# Minibinder variants against a Paracoccus TIM barrel protein

The target was a xylose isomerase-like TIM barrel domain-containing protein from Paracoccus.

Target sequence: MVERILTLHQLSLRDTDPMALVHTAAATGFPFVTVFLHPPAPQLDIFPRLLPGAPTRAFAQALRADGVQVHNIEALPFSSRTDPADYLQVLDHAAEIGARRTTVLIYDRDLARASDRLSQTCDAAAARGIALSIEFMAFSSLSTVGEAADFVRQNGHANLSLLVDPLHLARTGGSPAQLGPLADTIGALQFCDAMLATPEDAFREAVEDRAIPGEGELPLQALLDATDPGLPLDVEVPMLRLQKQGLDPVARAQLLKRALQHYRL

Starting binder sequence: DEELLKELKELAKKLLRKYLEALESGDSEKIKEANQNRREDARKYLEKKGDNDAESEVVIQFLIYEAKESGEVEEFINS

All structures and binding effects described here came from computation, not from measurement.

## 1. Binder position 53

The first variant had glutamate in place of Asp53, a loop residue that contacted the target's Ser79, Ser80, Tyr107 and Arg109 and formed a salt bridge with its Arg81. Predicted affinity was lower than for the starting design, which remained the baseline. Glu53 kept the serine contacts but lost the others and lay near the target's Asp108. The longer side chain probably brought like charges together.

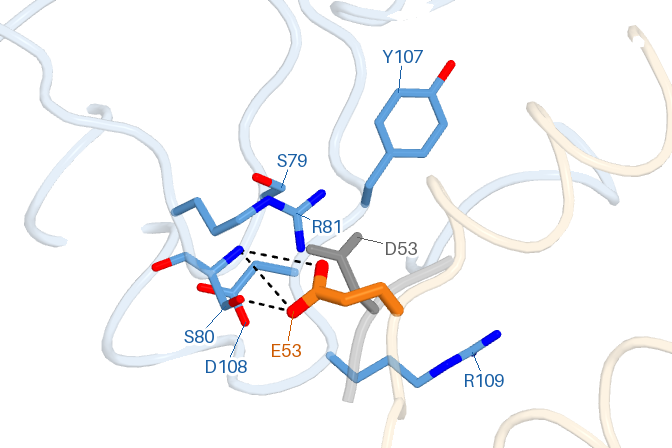
Glutamate in place of Asp53 near target Ser80, Arg81 and Asp108, with the old side chain gray, the new one orange and target residues blue. Here and below, any dashes link polar atoms that lie close in one sampled model; the description keeps to bonds found in a majority of the models.

## 2. Binder positions 4 and 57

Glutamine in place of Leu4 (helix 1) accompanied arginine in place of Glu57 (helix 3). Leu4 had rested against the target's Arg81, and Glu57 had paired with its Arg109. The predicted loss was large, and both were discarded. No reliable bound arrangement emerged. Repulsion between Arg57 and Arg109 was a plausible cause, although neither substitution was tested alone.

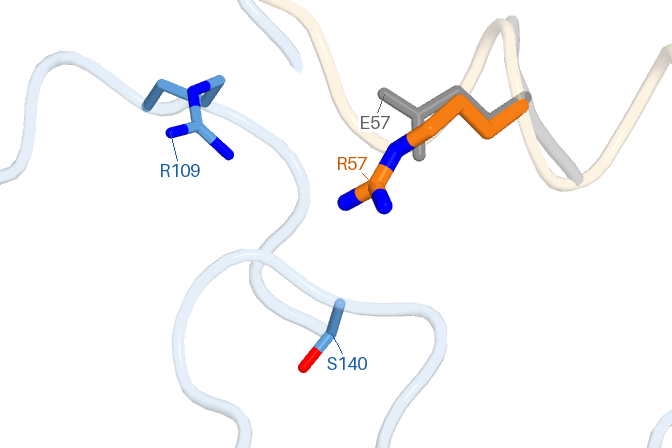
Arginine in place of Glu57, with target Arg109 and Ser140.

## 3. Binder position 35

Aspartate was put in place of Asn35, a helix 2 residue hydrogen-bonded to the target's Glu200. This variant came out ahead in the prediction and became the baseline. Asp35 lay against target Glu200 and Asp201 and bonded to the Ala202 backbone, while binder Ser28, Ile31 and Lys32 also engaged that loop. The broader contact may have outweighed the nearby like charge.

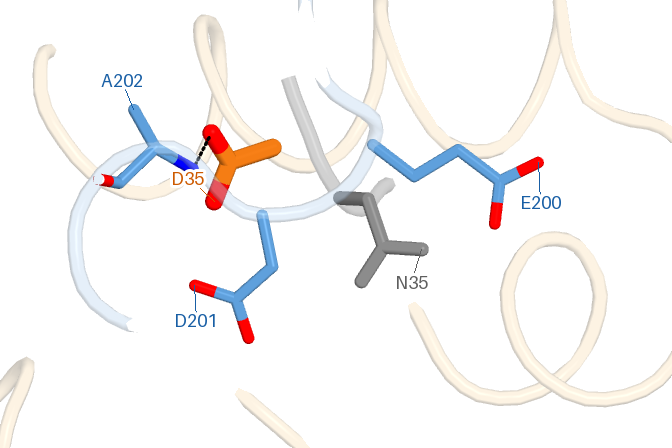
Aspartate in place of Asn35, with target Glu200, Asp201 and Ala202.

## 4. Binder positions 31 and 35

Valine in place of Ile31 was combined with asparagine in place of Asp35. Both old residues had touched the target's Glu200, and Asp35 also its Asp201 and Ala202. The pair was inferior by the score and was dropped. Val31 made no lasting contact, Asn35 touched only Glu200, and binder Ser28 and Lys32 disengaged, apparently undoing the previous gain.

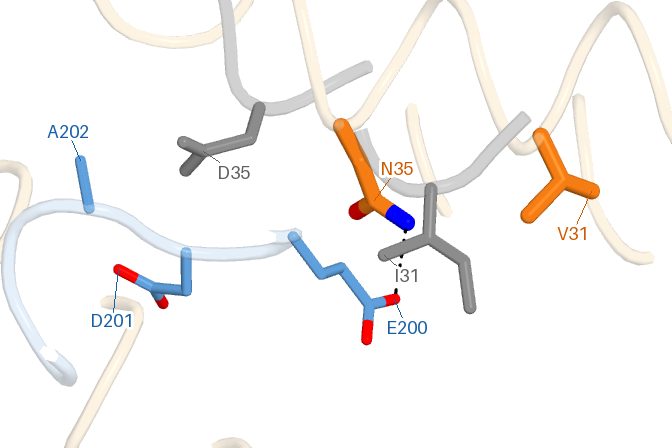
Valine in place of Ile31 and asparagine in place of Asp35, with target Glu200, Asp201 and Ala202.

## 5. Binder position 5

Valine stood in place of Leu5, which had leaned on the target's Gln43 from helix 1. Predicted affinity was essentially unchanged, so leucine stayed. Val5 only grazed Gln43, suggesting that this contact contributed little.

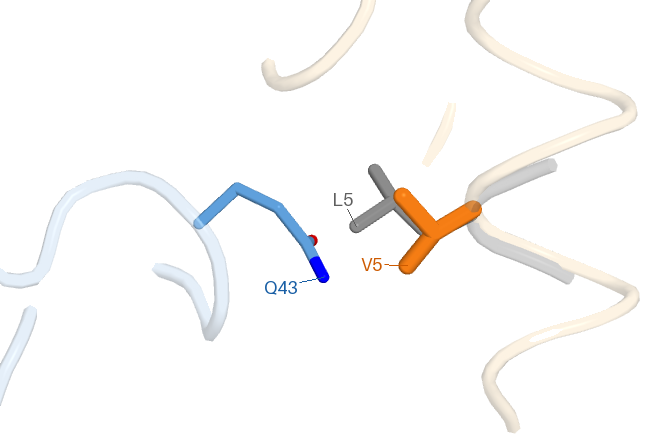
Valine in place of Leu5, with target Gln43.

## 6. Binder position 39

This variant carried glutamine in place of Arg39, a helix 2 residue in faint contact with the target's Ala138, Phe139 and Ala202. It was level with the baseline in the prediction and was not kept. Gln39 merely brushed Phe139 and Ala202, so the positive charge seemed dispensable.

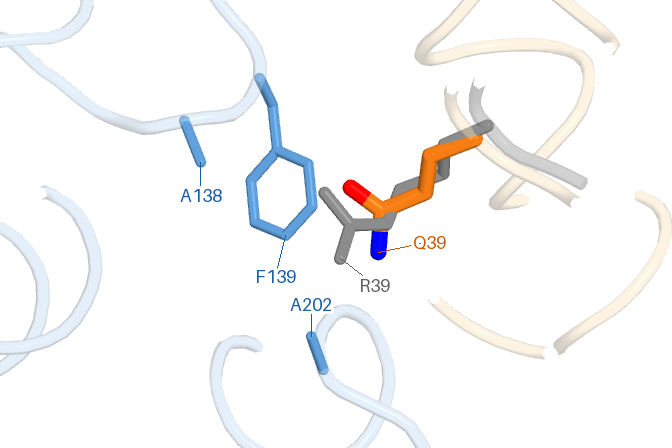
Glutamine in place of Arg39, with target Ala138, Phe139 and Ala202.

## 7. Binder position 61

Methionine was introduced in place of Gln61, which had lain against the target's Phe203 from helix 3. The variant was predicted to bind more tightly and became the baseline. Met61 had the same partner, but its nonpolar side chain probably suited the aromatic ring better than an amide.

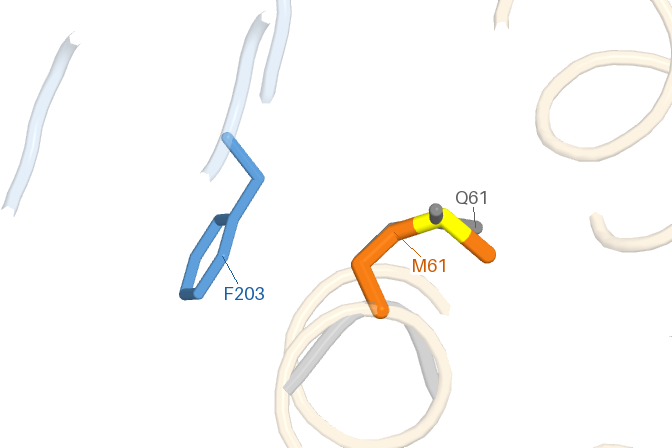
Methionine in place of Gln61, with target Phe203.

## 8. Binder position 32

Aspartate was tried in place of Lys32, a helix 2 residue that bonded to the target's Thr198 backbone and touched its Glu200. Predicted affinity was far lower, and lysine was retained. Asp32 had no stable partner, and binder Ser28, Ile31 and Asp35 lost contact with Glu200. The acidic target loop probably repelled the added negative charge.

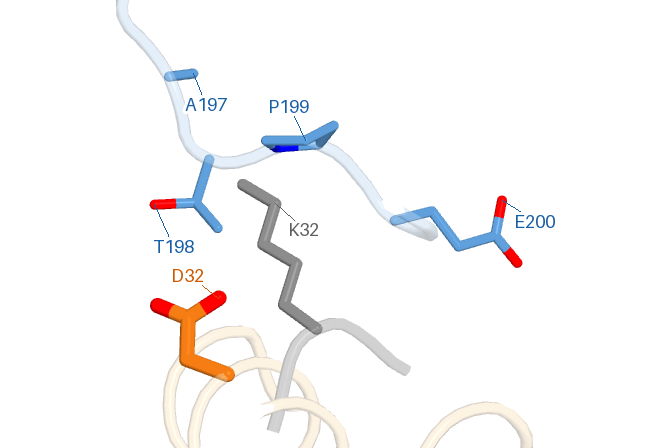
Aspartate in place of Lys32, with target Thr198, Pro199 and Glu200.

## 9. Binder positions 39 and 62

Glutamine in place of Arg39 was paired with tryptophan in place of Phe62. Arg39 had only skimmed the target, whereas Phe62, in helix 3, contacted target Leu44, Ile46 and Phe203. A predicted gain carried both into the baseline.

Trp62 additionally reached target Phe47 and Val207, and Gln39 now touched target Phe139 and bonded to the Ala138 backbone. Because Gln39 alone had been neutral earlier, fuller coverage of the hydrophobic patch was the likelier cause, although tryptophan was not tested separately.

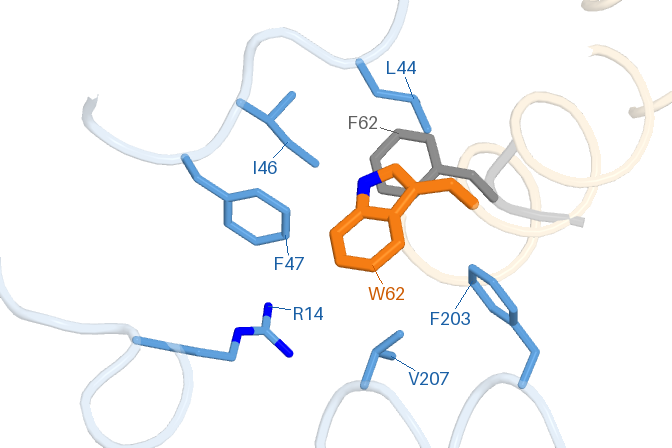
Tryptophan in place of Phe62, with target Leu44, Ile46, Phe47, Phe203 and Val207.

## 10. Binder position 8

Glutamine was set in place of Leu8, a helix 1 residue without a consistent target contact. The prediction hardly moved, and the baseline stood. Gln8 also stayed clear of the target, which probably explained the tolerance.

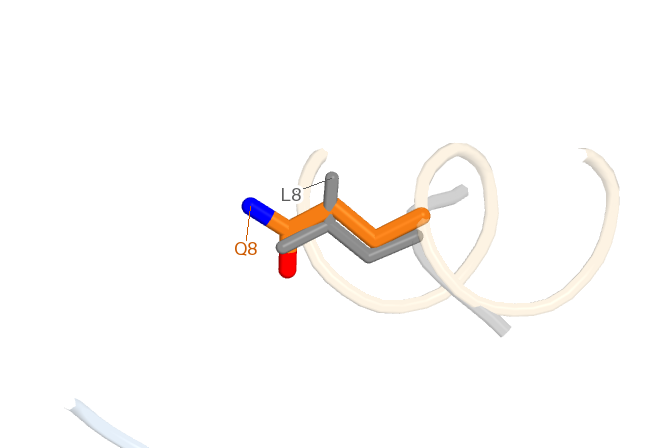
Glutamine in place of Leu8, with no target residue close enough to show.

## 11. Binder positions 4 and 54

Histidine appeared in place of both Leu4 and Ala54. Leu4 had touched the target's Arg81, while Ala54, at the start of helix 3, sat against its Tyr107 and Ser140 and shared a backbone hydrogen bond with Tyr107. The variant came out far behind in the prediction and was set aside.

His4 bonded to target Gln43 and Arg81, and His54 added contacts with target Arg109, Phe139 and Ser141. These did not explain the loss. Crowding at position 54 was possible, but the substitutions were not separated.

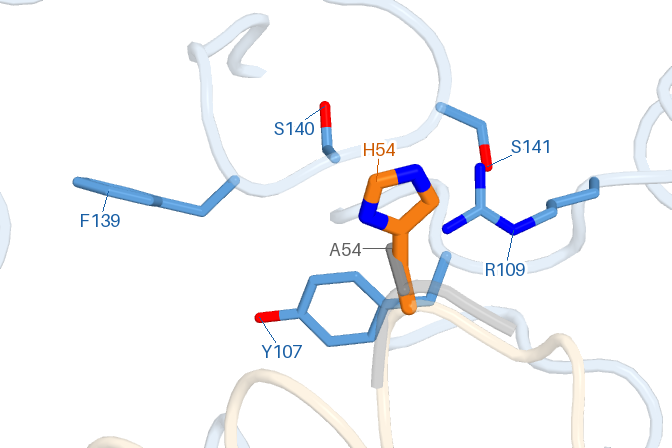
Histidine in place of Ala54, with target Tyr107, Arg109, Phe139, Ser140 and Ser141.

## 12. Binder position 35

Tyrosine was examined in place of Asp35, which lay near the target's acidic Glu200 and Asp201. The variant was predicted to bind more weakly, so aspartate remained. Tyr35 hydrogen-bonded to Asp201, but binder Gln39 lost its bond to target Ala138 and its packing against Phe139. The bulky ring may have disturbed its neighbor.

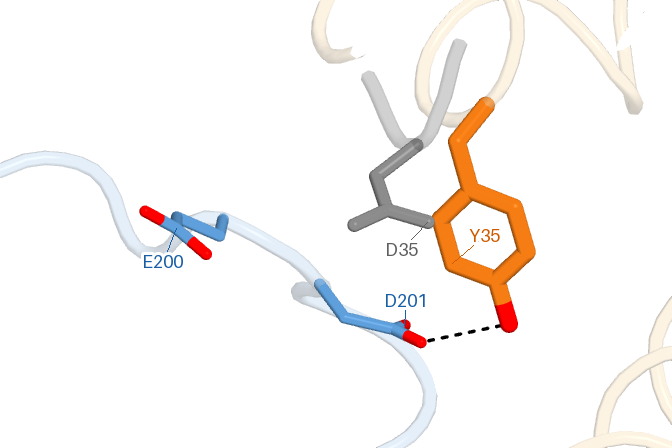
Tyrosine in place of Asp35, with target Glu200 and Asp201.

## 13. Binder position 55

Arginine was inserted in place of Glu55, a helix 3 residue that touched the target's Ala41, Ser79 and Tyr107 and formed a salt bridge with its Arg81. A large predicted loss followed, leaving the baseline unchanged. Arg55 preserved the packing but not the salt bridge, pointing to a need for negative charge here.

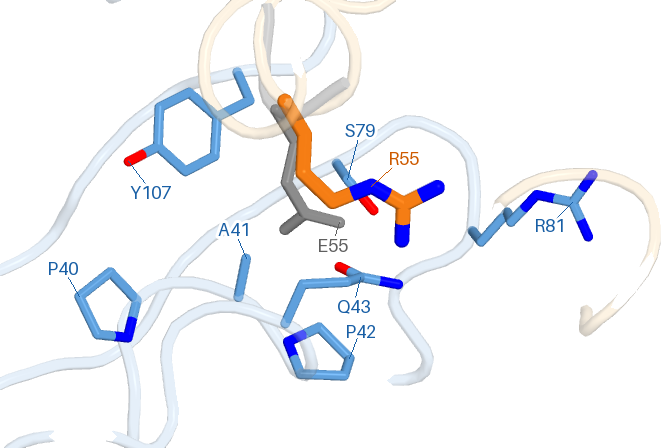
Arginine in place of Glu55, with target Ala41, Ser79, Arg81 and Tyr107.

## 14. Binder positions 38 and 55

Methionine in place of Arg38 (helix 2) came with threonine in place of Glu55. The old residues had formed salt bridges with the target's Asp201 and Arg81, respectively. This variant was much inferior by the score and was not adopted. The binder shifted, Met38 had no persistent contact, and Thr55 met target Pro42, Gln43 and Tyr107. Losing the salt bridges was the likely cause, though each one's share was unknown.

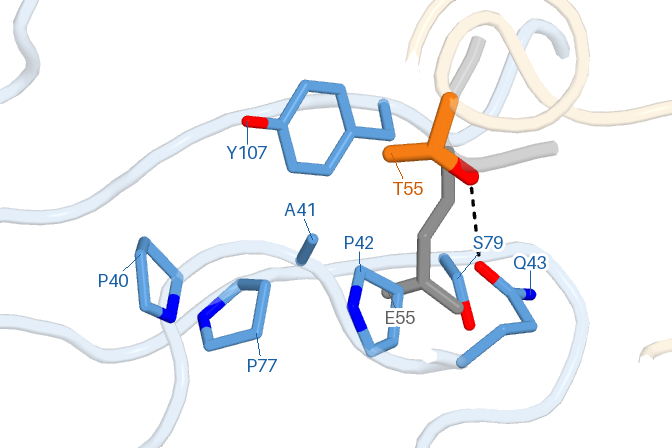
Threonine in place of Glu55, with target Pro42, Gln43 and Tyr107.

## 15. Binder positions 34 and 69

Valine in place of Ala34 (helix 2) was joined by arginine in place of Glu69 (helix 3). Ala34 had no regular target contact, while Glu69 touched target Leu240 and paired with Lys244. Predicted affinity was higher, and both were kept.

Val34 remained off the interface, and Arg69 lay near the target's like-charged Arg14, so neither's contacts explained the gain. New contacts from binder Gln36 to target Glu200 and from binder Asn52 to target Arg109 may have helped.

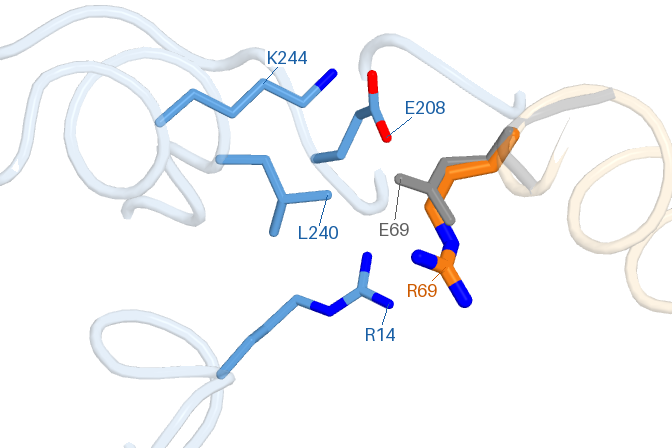
Arginine in place of Glu69, with target Arg14, Glu208, Leu240 and Lys244.

## Final design and target preferences

The best design carried Val34, Asp35, Gln39, Met61, Trp62 and Arg69. It had a confidently modelled interface and came out far ahead of the starting binder in the prediction.

Final binder sequence: DEELLKELKELAKKLLRKYLEALESGDSEKIKEVDQNRQEDARKYLEKKGDNDAESEVVIMWLIYEAKRSGEVEEFINS

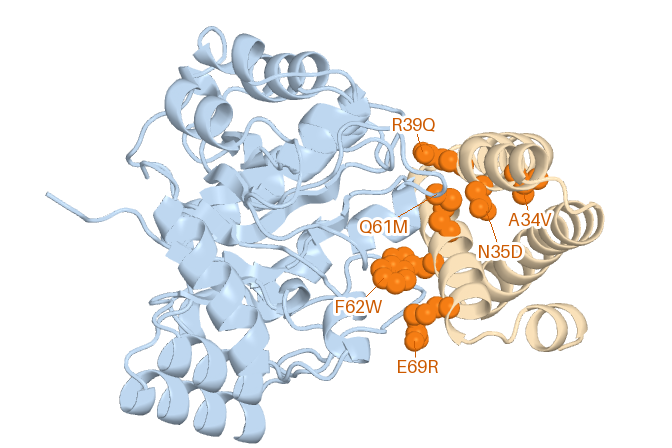
The final complex, with the target pale blue, the binder pale orange and side chains that differ from the start as orange spheres.

The predictions favored nonpolar side chains along binder helix 3: methionine at 61 against target Phe203, and probably tryptophan at 62 over the patch from Leu44, Ile46, Phe47, Phe203 and Val207. Binder Val58 and Tyr65 extended this surface but were never varied.

Around it, they favored a short aspartate at binder position 53 beside target Ser80, and glutamate at 55 facing target Arg81. Less directly, they supported binder Glu57 opposite target Arg109, Arg38 opposite target Asp201, and a small residue at 54. Along the target's acidic loop, binder Lys32 and, despite its charge, Asp35 were preferred, while positions 5 and 8 tolerated the changes tried.

The substitutions to avoid, by these predictions, were charge reversals at binder positions 32, 55 and probably 57, a longer acid at 53, and bulk at 35 and possibly 54.